Interviewer: The target is a cupin domain-containing protein from Bacteroidota: MKIIDEHTFEGKGYHPFLITDRWQVAYLNYAEAESLEQIEKLDIHHQTDEVFILLQGKAALIGASVTDQNITYDVVNMQPGIVYNIRREVWHKIAMQPGSQVLIIENNDTHLNDFEFFELTESQKSQLRECVTKIVSLTEN

The starting nanobody is: QLQLVESGGGLVQAGGSMRLSCAASRNIEDFLVGWHRQAPGKQRELVAKILNGHASEADSVKGRFTISRDNTKNTVYLQMNSLKVEDTAVYYCAAADFDEDELYWGQGTQVTVSS

Backbone model:
Amino acid sequence: MKIIDEHTFEGKGYHPFLITDRWQVAYLNYAEAESLEQIEKLDIHHQTDEVFILLQGKAALIGASVTDQNITYDVVNMQPGIVYNIRREVWHKIAMQPGSQVLIIENNDTHLNDFEFFELTESQKSQLRECVTKIVSLTEN
Amino acid sequence: QLQLVESGGGLVQAGGSMRLSCAASRNIEDFLVGWHRQAPGKQRELVAKILNGHASEADSVKGRFTISRDNTKNTVYLQMNSLKVEDTAVYYCAAADFDEDELYWGQGTQVTVSS
Repeated sequence: MKIIDEHTFEGKGYHPFLITDRWQVAYLNYAEAESLEQIEKLDIHHQTDEVFILLQGKAALIGASVTDQNITYDVVNMQPGIVYNIRREVWHKIAMQPGSQVLIIENNDTHLNDFEFFELTESQKSQLRECVTKIVSLTEN
Repeated sequence: QLQLVESGGGLVQAGGSMRLSCAASRNIEDFLVGWHRQAPGKQRELVAKILNGHASEADSVKGRFTISRDNTKNTVYLQMNSLKVEDTAVYYCAAADFDEDELYWGQGTQVTVSS
């Protein structure tokens, strides 16, 4: 008799694969859109925290403080075995190495009604790339 | 892109039943699809959602509303039973495409529950 349900996902990109009536678990499997060079915007959620756990490869988790079009970045080189929580109301993004995988836990309706984007200017993107590359190399090898 | 068209709304007596349809302009099998509603003077709220066969309904409608989909028709349904006056609202279909990071909305259909 099997009592423990087993779940996984094997595609690219973001995919929730365990969905409950309150929260969900998703993989974020590297696709080109998750590369540092492709980041165009930050995300914010007003109702959910978003938990990130590095499962494979390298990734930079990016928090940001945005005031009057000024941005201060807080960049973390993600490490195995550490649970990272982006609290609600925090601007954030992730930049990933090719082949990497991250696990994400958040409310089960985030993509239907709990997100907002901040589009970055070219200067703000250059600043972000500089901050990340000082912390971690996300290139393929 | 993706167009969503809701249908099936209208006037119904309390205690009655109604089924809403959300027809998509293309395949939405892999999308997270939800029904939202907005009553006069209230914020829009999610009442049901479905992804990969996993359906979930909000506590306020649990046991009375059921979301389902027919992928052969690119259509998602909301079956509403035991309707109450407080269910009166404009009902909106929304579909989230995780691959393109896009959220699409329908134009809404009015549901009015009379006592």

Designer: All structures and binding changes here come from a model's predictions for each variant, not from measurements.

Interviewer: Numbering sequentially along each chain, what does the binder substitution F31D do?

Designer: It is predicted to leave stability about the same. Neither phenylalanine nor aspartate at this CDR1 position makes steady contact with the target. The starting design remains the current lead.

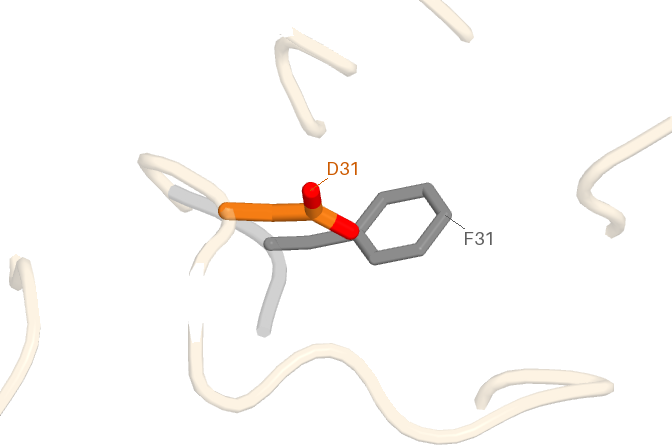
F31D, with the old side chain gray and the new orange; target residues, blue in close-ups, are too distant to appear. Each close-up shows one of several predicted models, with close polar atoms joined by dashes; the description keeps to bonds found in a majority of the models.

Interviewer: And E29A, in the same loop?

Designer: Again, no real change is predicted. Position 29 has no lasting target partner with or without its charge, so glutamate stays.

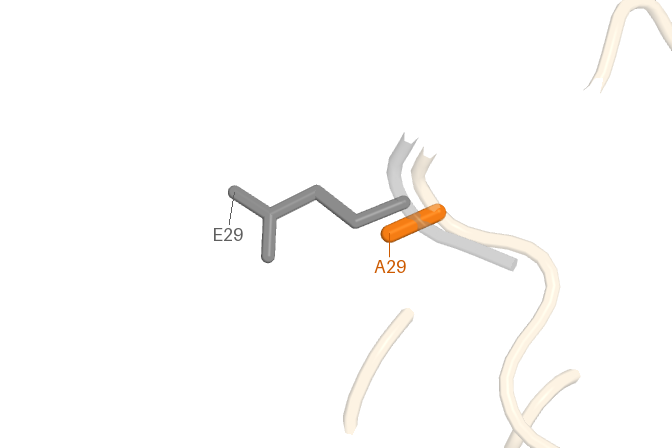
E29A, with no target residue near enough to draw.

Interviewer: What about L32I/N52L?

Designer: This mutant is predicted to stabilize the complex and becomes the current lead. In CDR1, isoleucine rests against target L112, as leucine does. In CDR2, asparagine has no steady partner, whereas leucine grazes target H15, P16 and I19. Binder A96 loses contact with target H111. A nonpolar residue may suit that largely hydrophobic patch, but either substitution could be responsible.

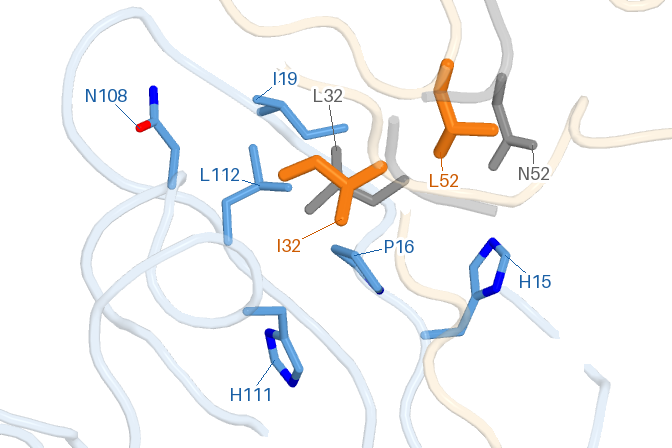
L32I/N52L with target H15, P16, I19 and L112.

Interviewer: What happens with L51A?

Designer: Predicted stability holds about level. Shortening this CDR2 leucine gives up packing against target P16 and I19, leaving only a brush with I19. New contacts may compensate: binder L52 settles against P16, and binder D99 hydrogen-bonds to the backbone of target Y14. The lead keeps L51.

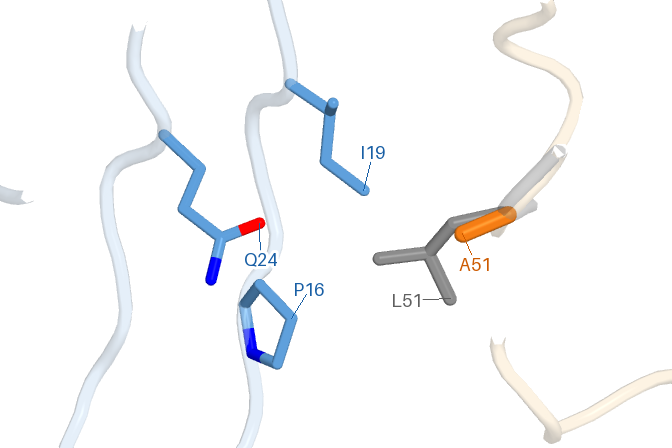
L51A with target P16, I19 and Q24.

Interviewer: And S56Y, further along CDR2?

Designer: It is predicted to destabilize the complex and is dropped. Serine lies just within reach of target N108. A bulky ring may not fit there, but the mutant cannot be placed reliably, so its contacts offer no explanation.

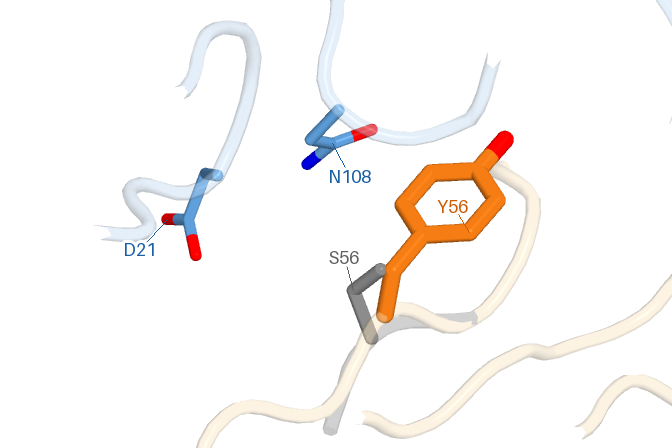
S56Y overlaid on the earlier design's pose, with target D21 and N108.

Interviewer: How does K49I/F98Y fare?

Designer: The pair is predicted to destabilize the complex, so the lead stands. In the lead, CDR2's K49 hydrogen-bonds to target N108 and lies against D109 and L112, while CDR3's F98 nestles among target Y14, P16 and H111. Isoleucine cannot form that bond, and tyrosine adds a polar hydroxyl. Either could matter, and the mutant's placement is uncertain.

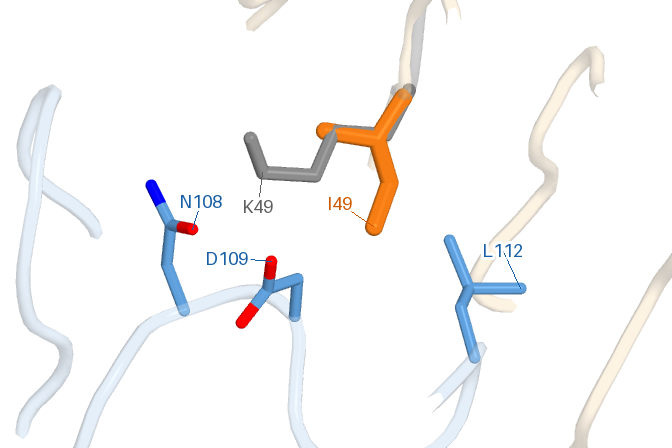
K49I overlaid on the earlier design's pose, with target N108, D109 and L112.

Interviewer: What about I32K/L52Y?

Designer: The prediction is essentially unchanged, and neither is kept. Lysine retains the contact with target L112 and adds hydrogen bonds to target Q24 and the N108 backbone. Tyrosine skims target P16 and I19 much as leucine does, and binder A96 regains target H111. Extra hydrogen bonds need not help, perhaps because polar groups must shed water to form them.

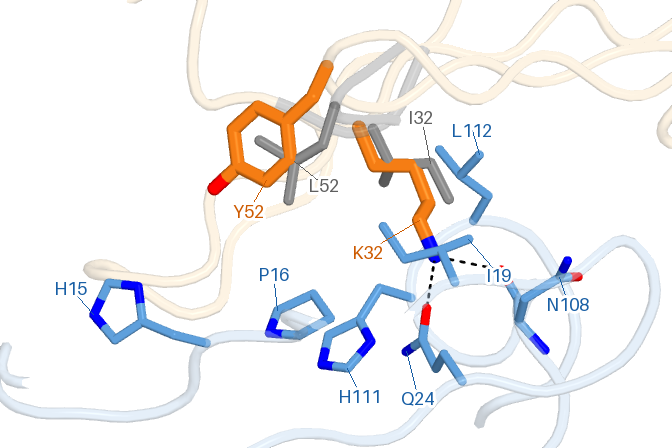
I32K/L52Y with target P16, I19, Q24, N108 and L112.

Interviewer: And I32A?

Designer: It is predicted to stabilize the complex greatly, making it the current lead. Alanine still meets target L112. Binder A96 recovers target H111, framework residue L46 trades target L112 for N113, and binder D101 loses target F117. I infer that a smaller side chain lets the target's H111 to N113 helix seat more comfortably.

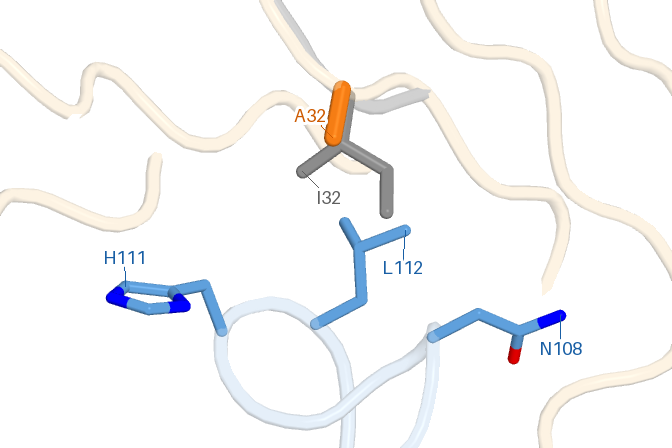
I32A with target N108, H111 and L112.

Interviewer: What does F31D/K49Q do?

Designer: This mutant is predicted to stabilize the complex further, and both substitutions join the lead. Lysine in the previous lead contacts target N108, D109 and L112 without a hydrogen bond; glutamine's neutral amide bonds to the N108 backbone and keeps the other two contacts. Binder D30 gains target H15 and binder L46 regains L112, while binder L103 loses target F115. Position 31 still has no partner, and F31D alone made little difference earlier, so glutamine is the likelier contributor, though it is not isolated here.

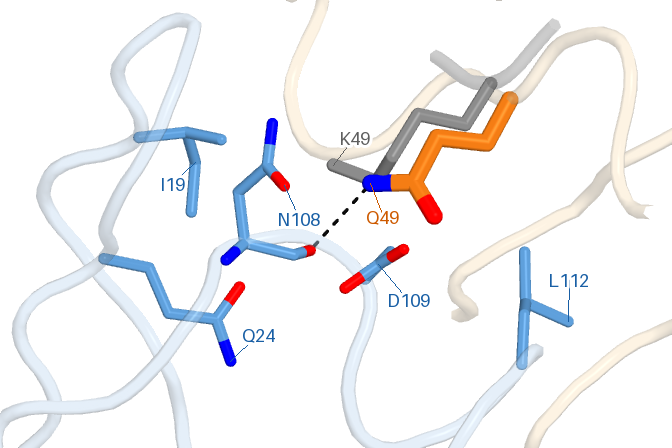
K49Q with target N108, D109 and L112.

Interviewer: What about A32R/S56G?

Designer: It is predicted to destabilize the complex sharply and is set aside. Arginine keeps target L112 and hydrogen-bonds to Q24 and the N108 backbone, while glycine gives up serine's faint contacts with target D21 and N108. Binder D30 and L52 lose target H15 and F17, respectively. Arginine's bulk may outweigh its bonds, though this pair alone cannot show that.

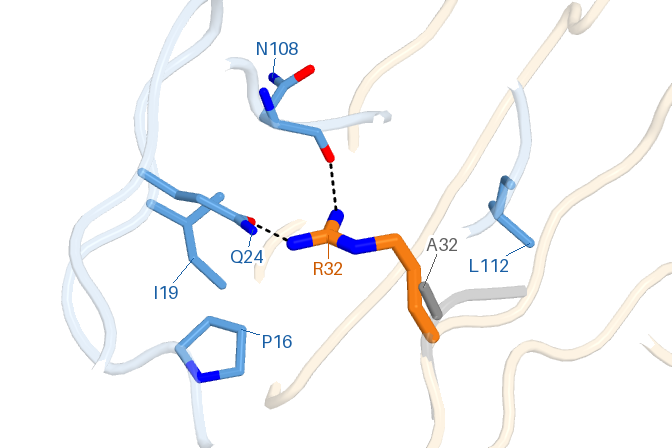
A32R with target Q24, N108 and L112.

Interviewer: And A32L/Q49K?

Designer: Restoring these starting residues is predicted to destabilize the complex strongly. Leucine still touches target L112, and lysine hydrogen-bonds to N108, replacing glutamine's backbone bond. Binder D30 and L52 again lose H15 and F17, although binder D99 bonds to target H15 and L103 regains target F115. The lead is unchanged.

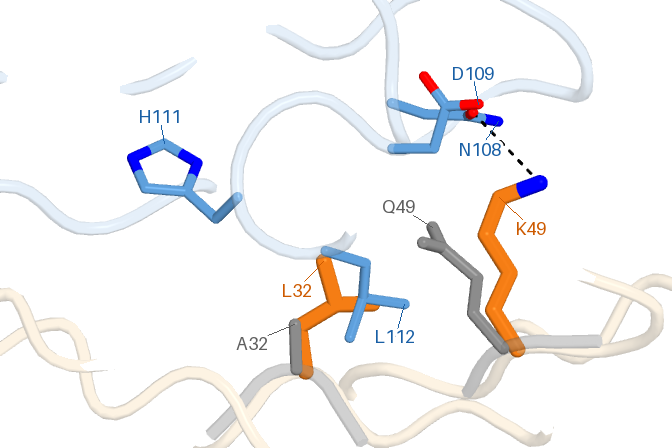
A32L/Q49K with target N108, D109, H111 and L112.

Interviewer: How about A32T/Q49K?

Designer: This too is predicted to destabilize the complex by a wide margin. Threonine meets target L112, lysine again replaces the backbone bond with another bond to N108, and binder L103 regains F115. Both mutants enlarge residue 32 and restore lysine, so those effects cannot be separated. A32 and Q49 stay.

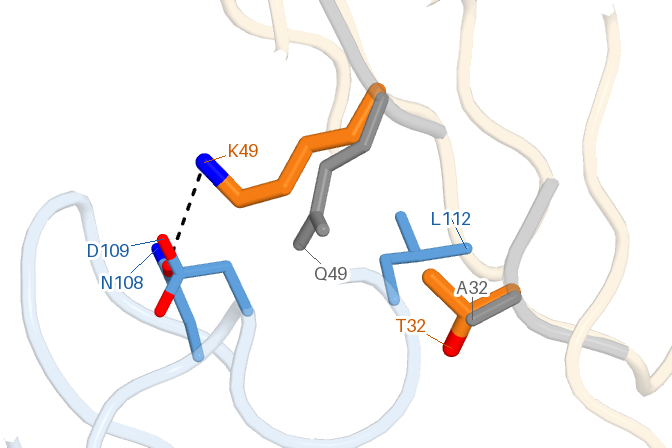
A32T/Q49K with target N108, D109 and L112.

Interviewer: What happens with L51R/A95V?

Designer: A large destabilization is predicted, so neither is adopted. Arginine keeps leucine's contacts with target P16 and I19, and valine in CDR3 only grazes target L112, like alanine. Binder A96 gains L112, while binder D30 and L52 lose H15 and F17. A charge on a nonpolar patch could be costly, as could extra bulk at 95.

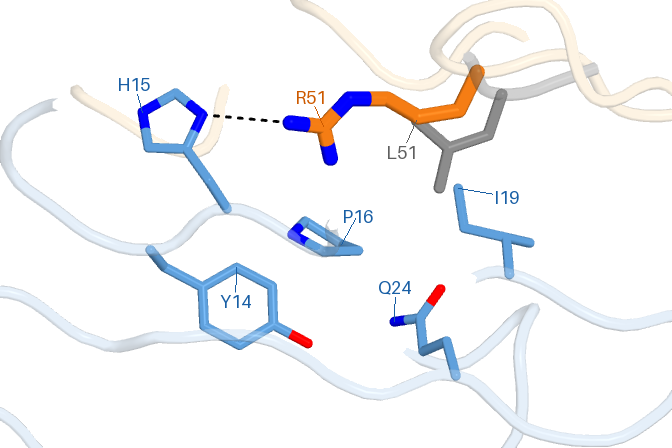
L51R with target Y14, H15, P16, I19 and Q24.

Interviewer: And L52W?

Designer: Tryptophan is predicted to destabilize the complex. Leucine lies against target F17 and I19, whereas the larger ring sits on target H15, which binder D30 no longer contacts. Leaving those hydrophobic partners plausibly explains the loss, and leucine stays.

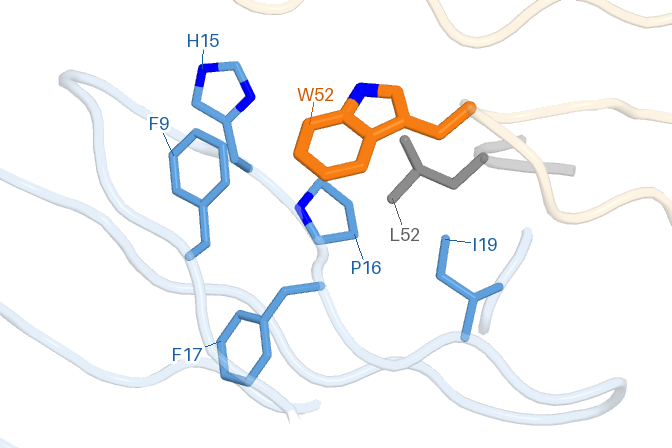
L52W with target H15, F17 and I19.

Interviewer: What does S56G do alone?

Designer: It is predicted to be roughly neutral, and serine is retained. The light contacts with target D21 and N108 disappear, and target H15 exchanges its contact with binder D30 for a hydrogen bond with D99. This points to arginine as the main liability in A32R/S56G.

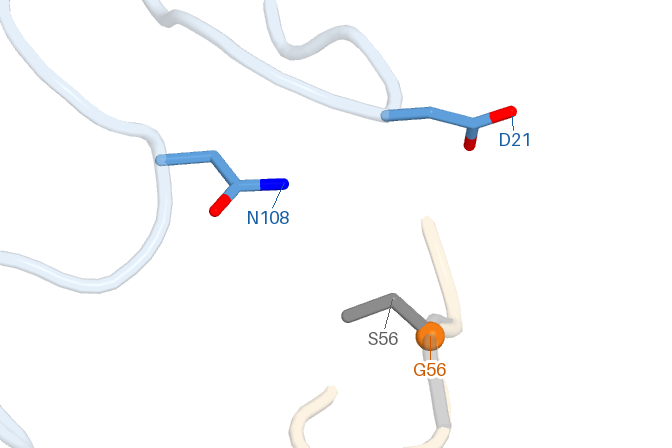
S56G with target D21 and N108.

Interviewer: And L52R/E102R?

Designer: Predicted stability hardly moves, so the lead stands. Arginine 52 keeps target I19, perhaps through its aliphatic stem, but loses F17. Position 102 in CDR3 has no steady partner with either charge, and binder L103 regains target F115.

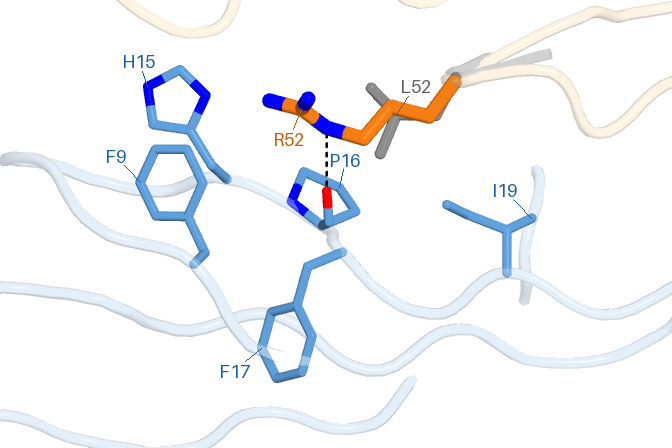
L52R with target P16, F17 and I19.

Interviewer: Which design is best overall?

Designer: The F31D/L32A/K49Q/N52L mutant. It is predicted to form a far more stable complex than the starting nanobody, with moderate confidence in the modelled interface. Its sequence is: QLQLVESGGGLVQAGGSMRLSCAASRNIEDDAVGWHRQAPGKQRELVAQILLGHASEADSVKGRFTISRDNTKNTVYLQMNSLKVEDTAVYYCAAADFDEDELYWGQGTQVTVSS

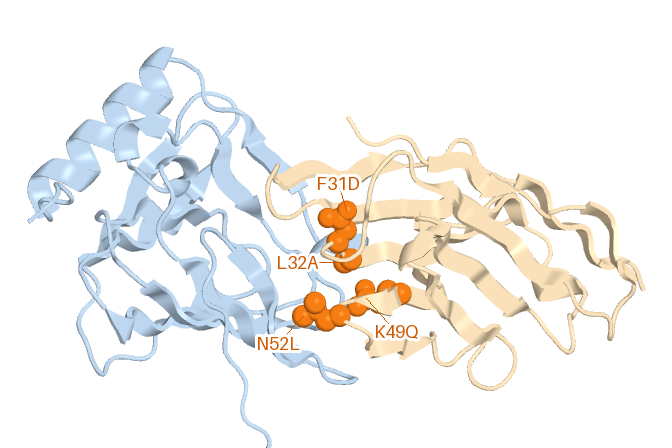
The final complex, with the target pale blue, the binder pale orange and side chains that differ from the start as orange spheres.

Interviewer: What does this target want from a binder?

Designer: The predictions favor covering two patches. Around target N108 to N113, they favor a small alanine at binder position 32 and, probably, a neutral glutamine at 49 that bonds to the target backbone. Binder H36, L46, A96 and L103 complete that surface, though none was varied.

On target Y14 to D21, the best design places hydrophobic L51, L52 and F98, with binder H54 hydrogen-bonding to D21. There is some latitude here: alanine is tolerated at 51, as are tyrosine and arginine at 52 in paired substitutions. Binder positions 29, 31 and 102 appear to matter little.

The predictions disfavor larger residues at 32, even those adding hydrogen bonds, along with tryptophan at 52, tyrosine at 56, and the pairs K49I/F98Y and L51R/A95V. A close fit around target L112 seems to count for more than additional polar contacts.